User: The target is an archaeal KEOPS complex subunit, or one domain of it. A nanobody is modelled against a mostly helical site.

Target: MRIRCELILDFKDEKQAKDVYQAVNLDDKGFIESHVEGNKIIAYVESKTIPSLLHTLDDYLACLSIAEKISGGED

Starting nanobody: QVQLVESGGGLVQAGGSLRLSCAASGYIDDSYNFGWFRQAPGKEREGVAAMLTRYGATLYADSVKGRFTISRDKGKNTVYLQMDSLKPEDTATYYCAAIRGFGVGGLEYHWGQGTQVTVSS

Folding the sequences together gives this model.
């Protein structure tokens, strides 16, 4: 089995997208490739098994959620 | 079970510094990220700083960049928030959190009790 997943993440503005991207775009982040397009992060994930995909997505989405909360600019 | 205890809050004059500590106990592995959040009266709780453990990254709210620093000791059981150049608008209850993915699309938070920081003019 080969699973390919594309995530399109919309942020409020380009600054937020870049700030979040910089926080999670490091070497050794599993089999995730990503880039910024305007106010979006486009991420590609590949896995051979469903459990491995879910683990990878769970970690990535948690880190994205934390980064968004910190970069959201709420007073 | 993860338990967090914040300390180091207090009253300080504007321009001063404080160092908050968050002592973590219980089972902590690399699945946990750490954050500092704050809540002023009449406002929603807001994120201040975070440490993404597996990514080795730190990040900060715009309002505190260059003034606040999150760090963790070598034992990895204590997380710190160094707060420099404090302003009256930094007055809030500060909370430490241990955070991980829940496996069903959510976040699991473990919160401390909070520590009060008051910055006077």
């Amino acid at each position: 089995m080969r699973i390919r997943c594309e995530l399109i993440l919309d942020f409020k503005d380009e600054k937020q997208a870049k700030d979040v991207y910089q926080a999670v775009n490091l070497d050794d982040k599993g089999f995730i490739e990503s880039h910024v397009e305007g106010n979006k992060i486009i991420a590609y994930v590949e896995s051979k098994t469903i459990p491995s995909l879910l683990h990878t997505l769970d970690d990535y989405l948690a880190c994205l959620s934390i980064a968004e909360k910190i970069s959201g600019g709420e007073d | 079970q993860v338990q967090l205890v914040e300390s180091g809050g207090g009253l300080v004059q504007a321009g001063g510094s404080l160092r908050l500590s968050c002592a973590a106990s219980g089972y902590i592995d690399d699945s946990y990220n750490f954050g500092w959040f704050r809540q002023a009266p009449g406002k929603e709780r807001e994120g201040v700083a975070a440490m993404l453990t597996r990514y080795g990254a730190t990040l900060y709210a715009d309002s505190v960049k260059g003034r606040f620093t999150i760090s963790r000791d070598k034992g990895k059981n204590t997380v710190y928030l160094q707060m420099d150049s404090l302003k009256p608008e930094d007055t809030a209850t500060y909370y430490c959190a241990a955070i991980r993915g829940f496996g069903v699309g959510g976040l699991e938070y473990h919160w401390g009790q909070g520590t009060q920081v008051t910055v006077s003019s």

How should I read each round's outcome?

Reply: Every structure and binding effect here is computed rather than measured. Numbering is sequential along each chain, and mutations are always in the binder.

User: Do arginine in place of Ser31, proline in place of Thr58 and methionine in place of Leu59 strengthen or weaken the complex?

Reply: They are predicted to strengthen it, giving a new running best. In CDR1, where serine had no steady partner, Arg31 hydrogen-bonds to target His55 and forms salt bridges with target Asp58 and Asp59. In CDR2, flexible Met59 keeps leucine's packing against target Ala23, Ala67 and Ile70, adding Asp19, Val20 and Ser71. Position 58 stays out of steady contact. No single mutation can take the credit.

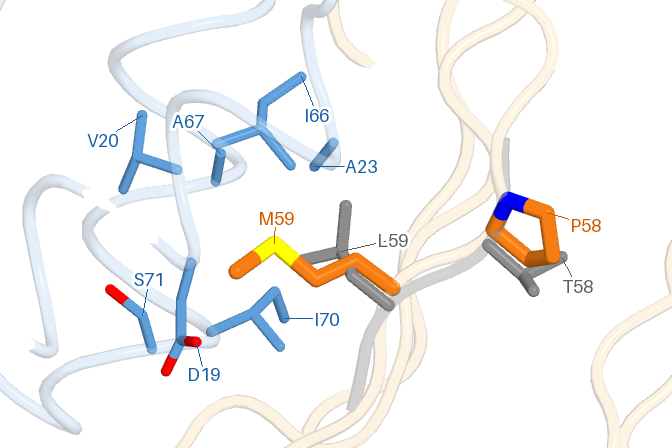
Met59 and Pro58 with target Val20, Ala23 and Ile70; old side chains are gray, new ones orange and target residues blue. In every panel, a dashed line is a polar contact in that particular model; the text goes by what most predictions agree on, which may be fewer bonds.

User: How does serine in place of Arg31, with threonine in place of Ile99, stack up against the running best?

Reply: Behind it on predicted binding. Ser31 gives up the salt bridges, and in CDR3 the smaller, polar Thr99 loses target Ile66.

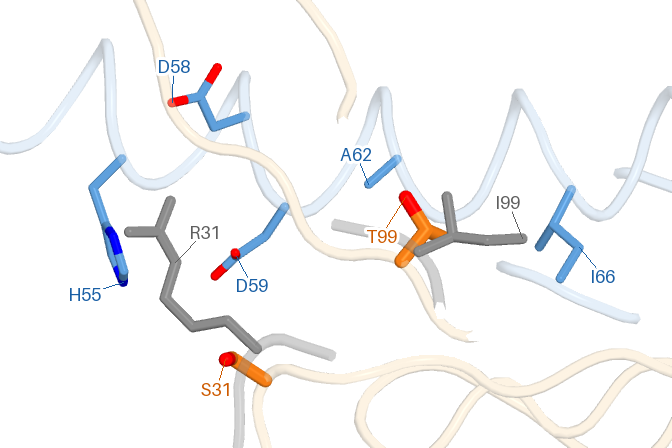
Ser31 and Thr99 with target Asp58, Asp59 and Ile66.

User: True or false: arginine in place of Tyr55, with leucine in place of Met59, changes modelled binding very little.

Reply: False; predicted binding deteriorates. Arg55 keeps tyrosine's packing partners and pairs with target Asp59, but Leu59 loses target Val20 and Ser71. The added charge may not repay the reduced coverage.

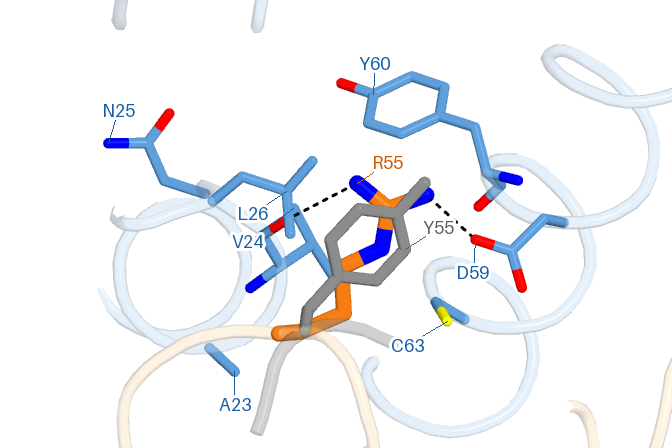
Arg55 with target Val24, Leu26 and Asp59.

User: Which is predicted to bind more tightly, the running best or a variant with leucine in place of Arg31, phenylalanine in place of Ala50 and histidine in place of Met59?

Reply: The running best, by a wide predicted margin. The variant has no reliable pose. Leucine cannot form salt bridges, and phenylalanine may crowd target Ile70, which alanine touched.

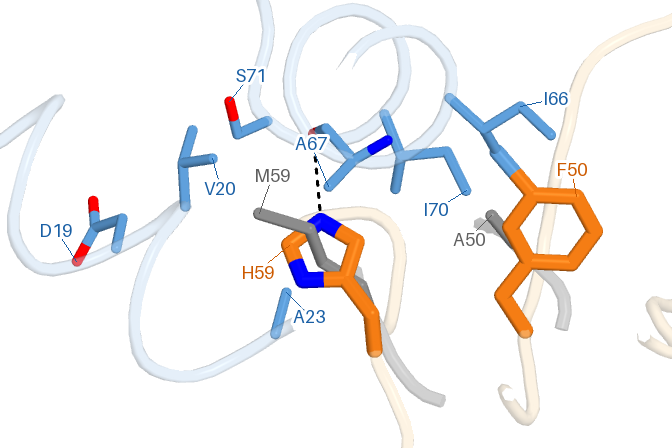
His59 and Phe50 with target Ala23, Ile66 and Ile70.

User: Do leucine in place of Met59 and threonine in place of Ile99 strengthen or weaken the complex?

Reply: They weaken the modelled complex. Leu59 loses target Val20. Thr99 still meets target Ile66, but its hydroxyl probably suits that nonpolar neighbour less well.

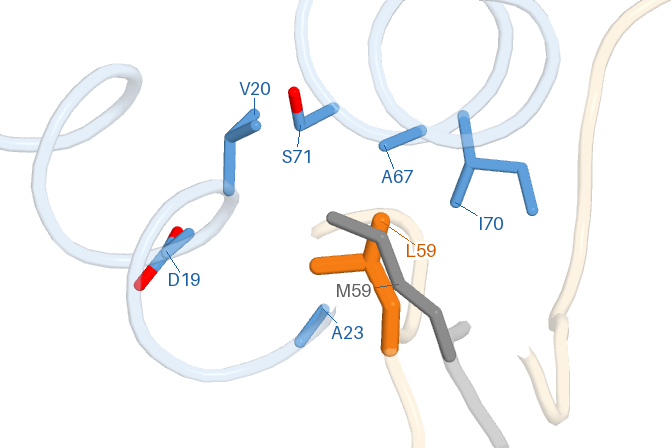
Leu59 with target Val20, Ala23 and Ile70.

User: How does serine in place of Arg31, with isoleucine in place of Ala50, compare?

Reply: Far behind in predicted binding, with no dependable pose. The earlier round with Ser31 costs less, which suggests that bulk beside target Ile70 adds harm.

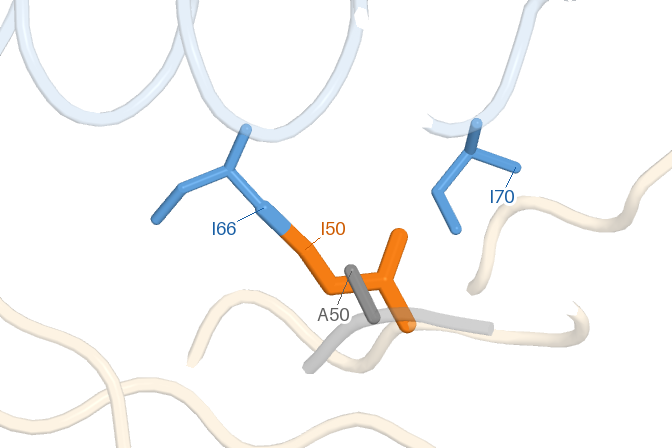
Ile50 with target Ile66 and Ile70.

User: True or false: tyrosine in place of Arg31, with alanine in place of Asn33, makes little difference.

Reply: False; computed binding weakens. Ala33 retains contact with target Ile66, but Tyr31 leaves the acidic patch. A new hydrogen bond from binder Tyr32 to target Asp59 apparently cannot compensate.

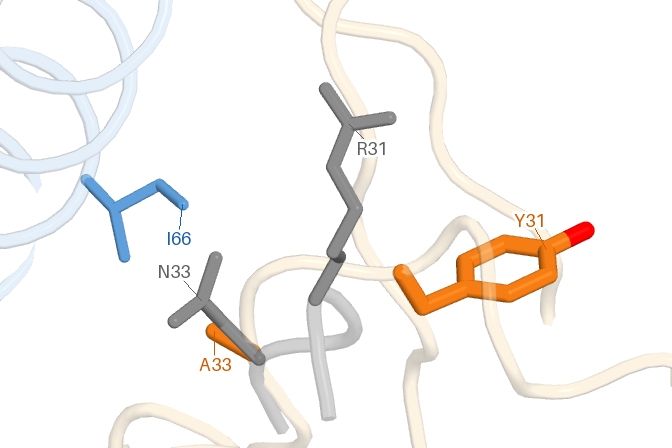
Tyr31 and Ala33 with target Ile66, the old binder overlaid on the new pose.

User: Which is expected to bind more tightly, the running best or a variant with lysine in place of Tyr55, leucine in place of Gly103 and serine in place of Leu107?

Reply: The running best has the stronger predicted binding. Lys55 loses the ring's packing against target Val24, Leu26, Tyr60 and Cys63, and Ser107 only grazes target Ala62. Leu103 preserves the backbone hydrogen bond to target Asp58, so lost nonpolar contact is the likelier cause.

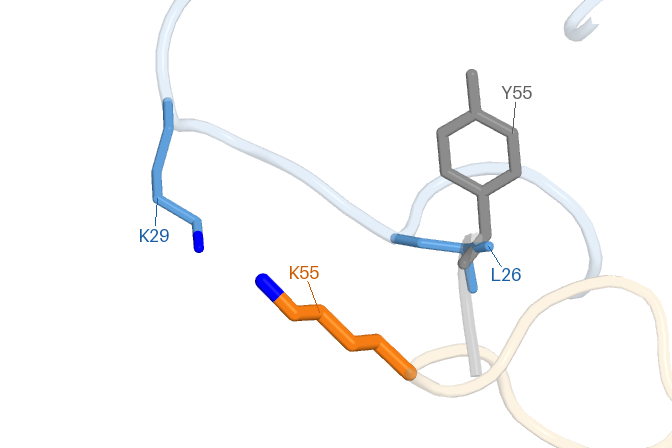
Lys55 with target Leu26 and Lys29, the old binder overlaid on the new pose.

User: Do serine in place of Ala57 and valine in place of Ile99 strengthen or weaken the complex?

Reply: They strengthen it in the prediction, and both carry forward. Position 57 trades packing against target Ala23 for a hydrogen bond between their backbones. Val99 stays against target Ile66, which binder Phe37 and Ala50 now also reach, perhaps because valine leaves more room.

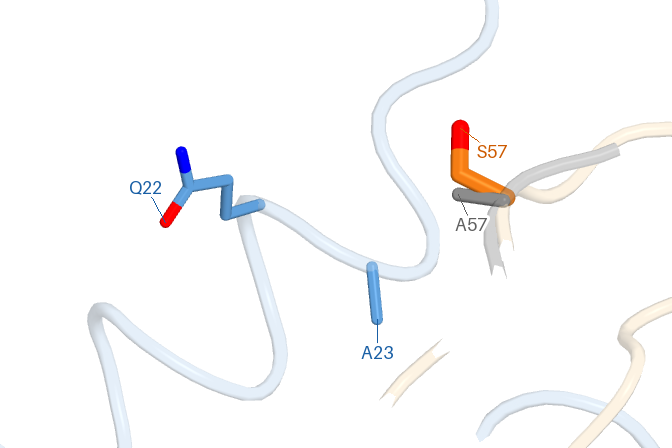
Ser57 with target Gln22 and Ala23.

User: How do aspartate in place of Gly56, isoleucine in place of Ser57 and leucine in place of Met59 stack up?

Reply: Far behind on computed binding. Ile57 loses that backbone bond, Leu59 keeps only target Ala23 and Ala67, and Asp56 finds no steady partner. CDR2 seems to loosen its hold.

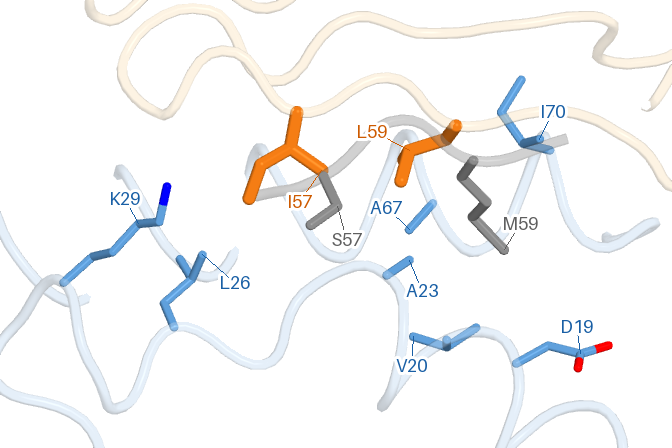
Leu59 and Ile57 with target Ala23, Ala67 and Ile70.

User: True or false: glycine in place of Arg31, asparagine in place of Arg54 and serine in place of Gly101 barely affect computed binding.

Reply: False; predicted binding declines. Both arginines' salt bridges to the acidic patch disappear. New hydrogen bonds, from Ser101 to target Asp58 and Asn54's backbone to target Lys29, seem insufficient substitutes.

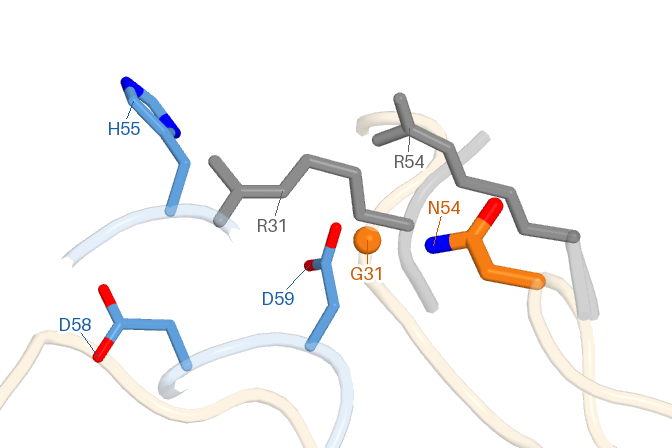
Asn54 and Gly31 with target His55, Asp58 and Asp59.

User: Which has the tighter predicted hold, the running best or a variant with valine in place of Ala50 and arginine in place of Gly103?

Reply: The running best, by a large computed margin. Arg103 loses the backbone bond to target Asp58. Val50 still contacts target Ile66 and Ile70, but binder Phe37 loses the former, possibly through crowding.

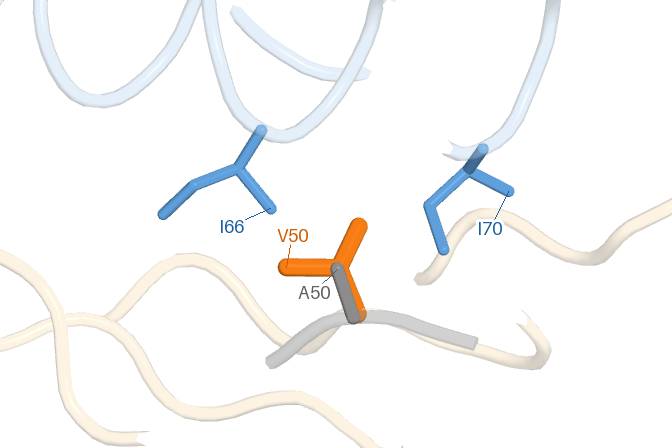
Val50 with target Ile66 and Ile70.

User: Do histidine in place of Asn33 and lysine in place of Gly56 strengthen or weaken the complex?

Reply: They are expected to weaken it. Both positions previously just brushed the target; now His33 hydrogen-bonds to target Asp59 and Lys56 pairs with target Asp27. Binder Lys65 nears the like-charged target Lys15, but the contacts do not clearly explain the decline.

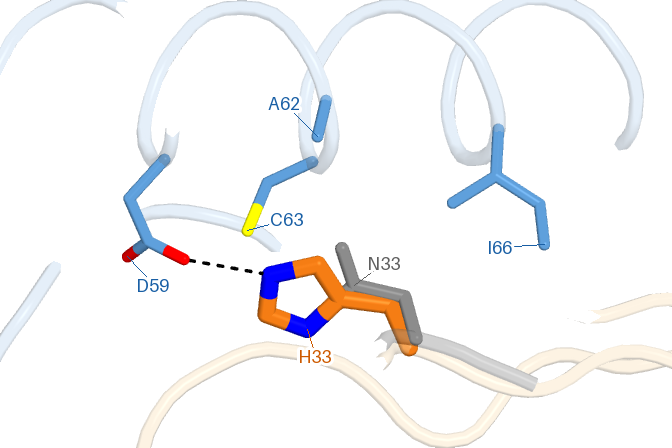
His33 with target Asp59, Ala62 and Cys63.

User: How does aspartate in place of Gly56, with isoleucine in place of Leu107, compare?

Reply: Ahead on predicted binding, becoming the running best. Position 107 shifts from target Ala62 to Leu61 and Ser65, perhaps because isoleucine's branching fits that helix better. Asp56 has no steady contact, though binder Tyr55 gains a hydrogen bond to target Val24's backbone and binder Arg54 loses its salt bridge. Either mutation could be responsible.

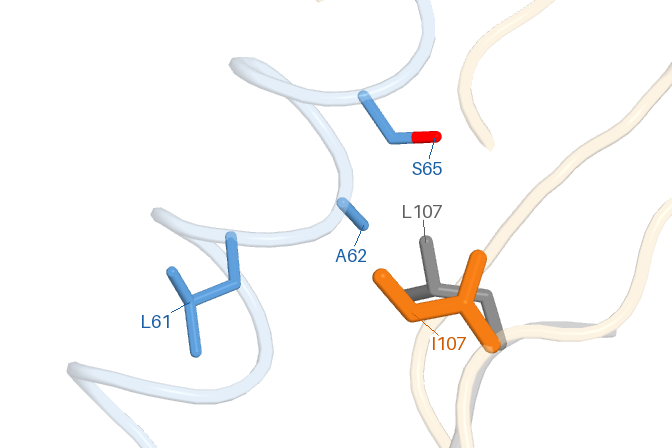
Ile107 with target Leu61, Ala62 and Ser65.

User: True or false: arginine in place of both Leu52 and Tyr55, with phenylalanine in place of Val99, changes little.

Reply: False; predicted binding falls sharply, leaving no trustworthy pose. Two charges probably suit the nonpolar surface around target Ala23 and Val24 poorly, and phenylalanine may overfill valine's place against target Ile66.

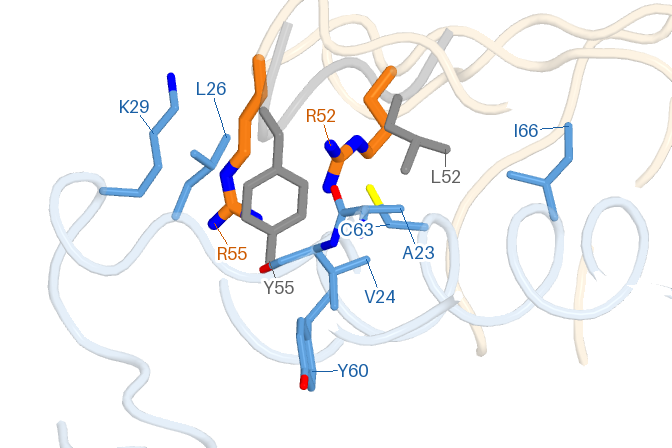
Arg55 and Arg52, overlaid on the earlier pose, with target Ala23, Val24 and Cys63.

User: Which is predicted to bind more tightly, the running best or a variant with phenylalanine in place of Gly35 and tryptophan in place of Ala50?

Reply: The predictions strongly favor the running best. The variant cannot be placed reliably. Two tiny residues near target Ile66 become large rings, which plausibly hold the surfaces apart.

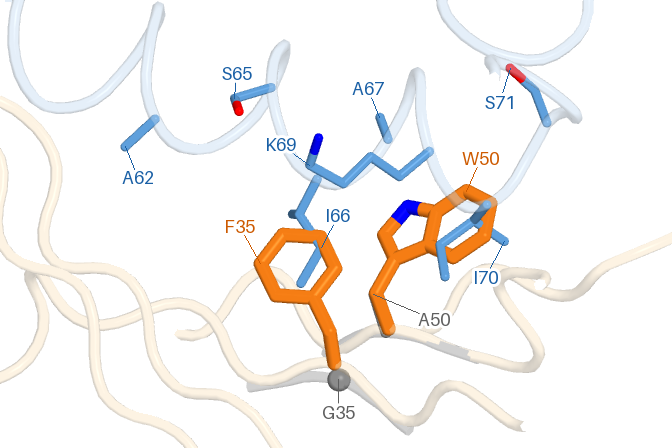
Trp50 and Phe35, overlaid on the earlier pose, with target Ile66 and Ile70.

User: Do leucine in place of Phe34, arginine in place of Leu52 and proline in place of Gly101 strengthen or weaken the complex?

Reply: They greatly weaken the predicted complex, and its pose is uncertain. Arginine brings charge where leucine met target Ala23. The other positions made only glancing contact, so their mutations may instead distort the binder.

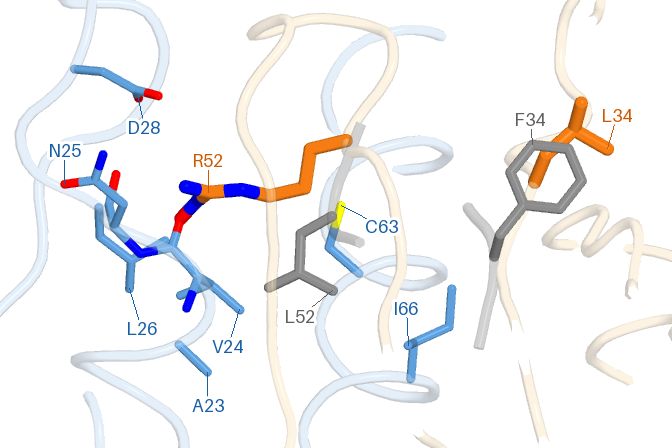
Arg52 and Leu34 with target Ala23, Cys63 and Ile66.

User: How do serine in place of Leu52, histidine in place of Tyr55 and glutamate in place of Tyr109 stack up?

Reply: Far behind in modelled binding, without a convincing pose. Smaller, more polar residues likely cover target Ala23, Val24 and Leu26 poorly. The tyrosine that hydrogen-bonded to target Ser65 and lay against target Lys69 is also gone.

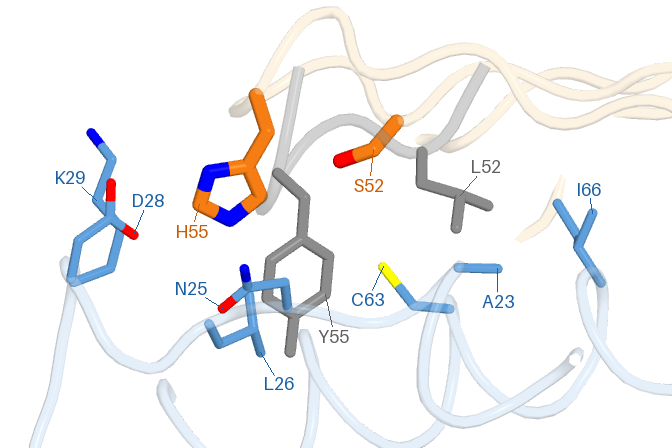
His55 and Ser52 with target Ala23, Leu26 and Cys63.

User: True or false: aspartate in place of Arg31, with histidine in place of Gly103, hardly alters modelled binding.

Reply: False; predicted binding worsens. Asp31 replaces the salt bridges with likely repulsion from target Asp59. His103 touches target Leu54 but loses the backbone bond to target Asp58.

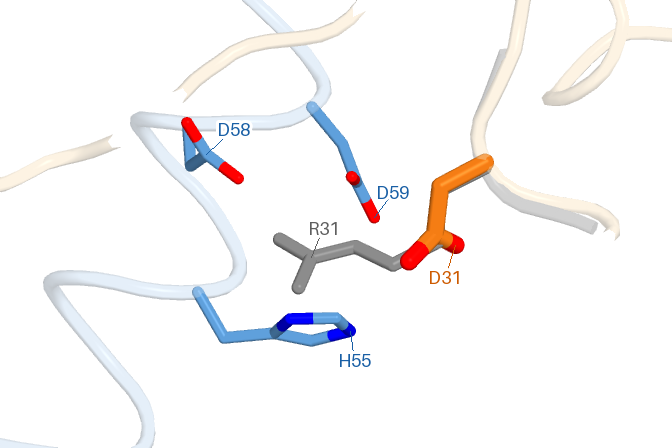
Asp31 with target His55, Asp58 and Asp59.

User: Which design is best overall?

Reply: The one carrying Arg31, Asp56, Ser57, Pro58, Met59, Val99 and Ile107. Its predicted binding is far better than the starting nanobody's, with moderate confidence in the interface.

Final nanobody: QVQLVESGGGLVQAGGSLRLSCAASGYIDDRYNFGWFRQAPGKEREGVAAMLTRYDSPMYADSVKGRFTISRDKGKNTVYLQMDSLKPEDTATYYCAAVRGFGVGGIEYHWGQGTQVTVSS

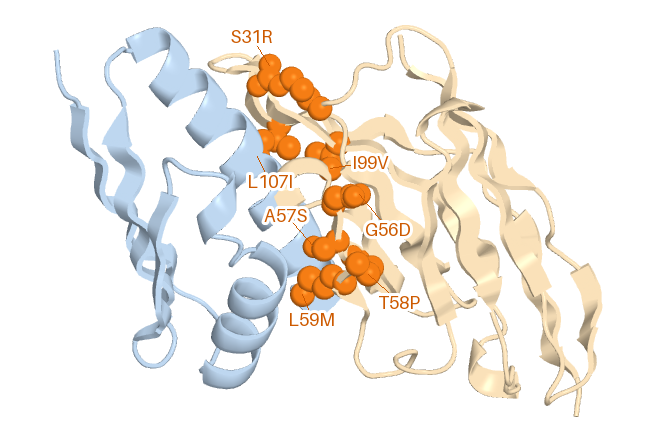
The final complex, with the target pale blue, the binder pale orange and mutated side chains as orange spheres.

User: What does this target want from a binder?

Reply: The predictions favor arginine at binder position 31, facing target Asp58 and Asp59, alongside closely fitted nonpolar packing. On the binder, that means flexible Met59, small Ala50, compact Val99, and aliphatic Leu52 and Ile107. Binder Tyr55 and Tyr109 supply both rings and hydrogen bonds, while Gly103 contributes through its backbone.

They disfavor removing Arg31, adding bulk at 50, or putting charged or small polar side chains at 52 and 55. Extra contacts alone guarantee nothing, and because every round combines mutations, each positional preference remains an inference.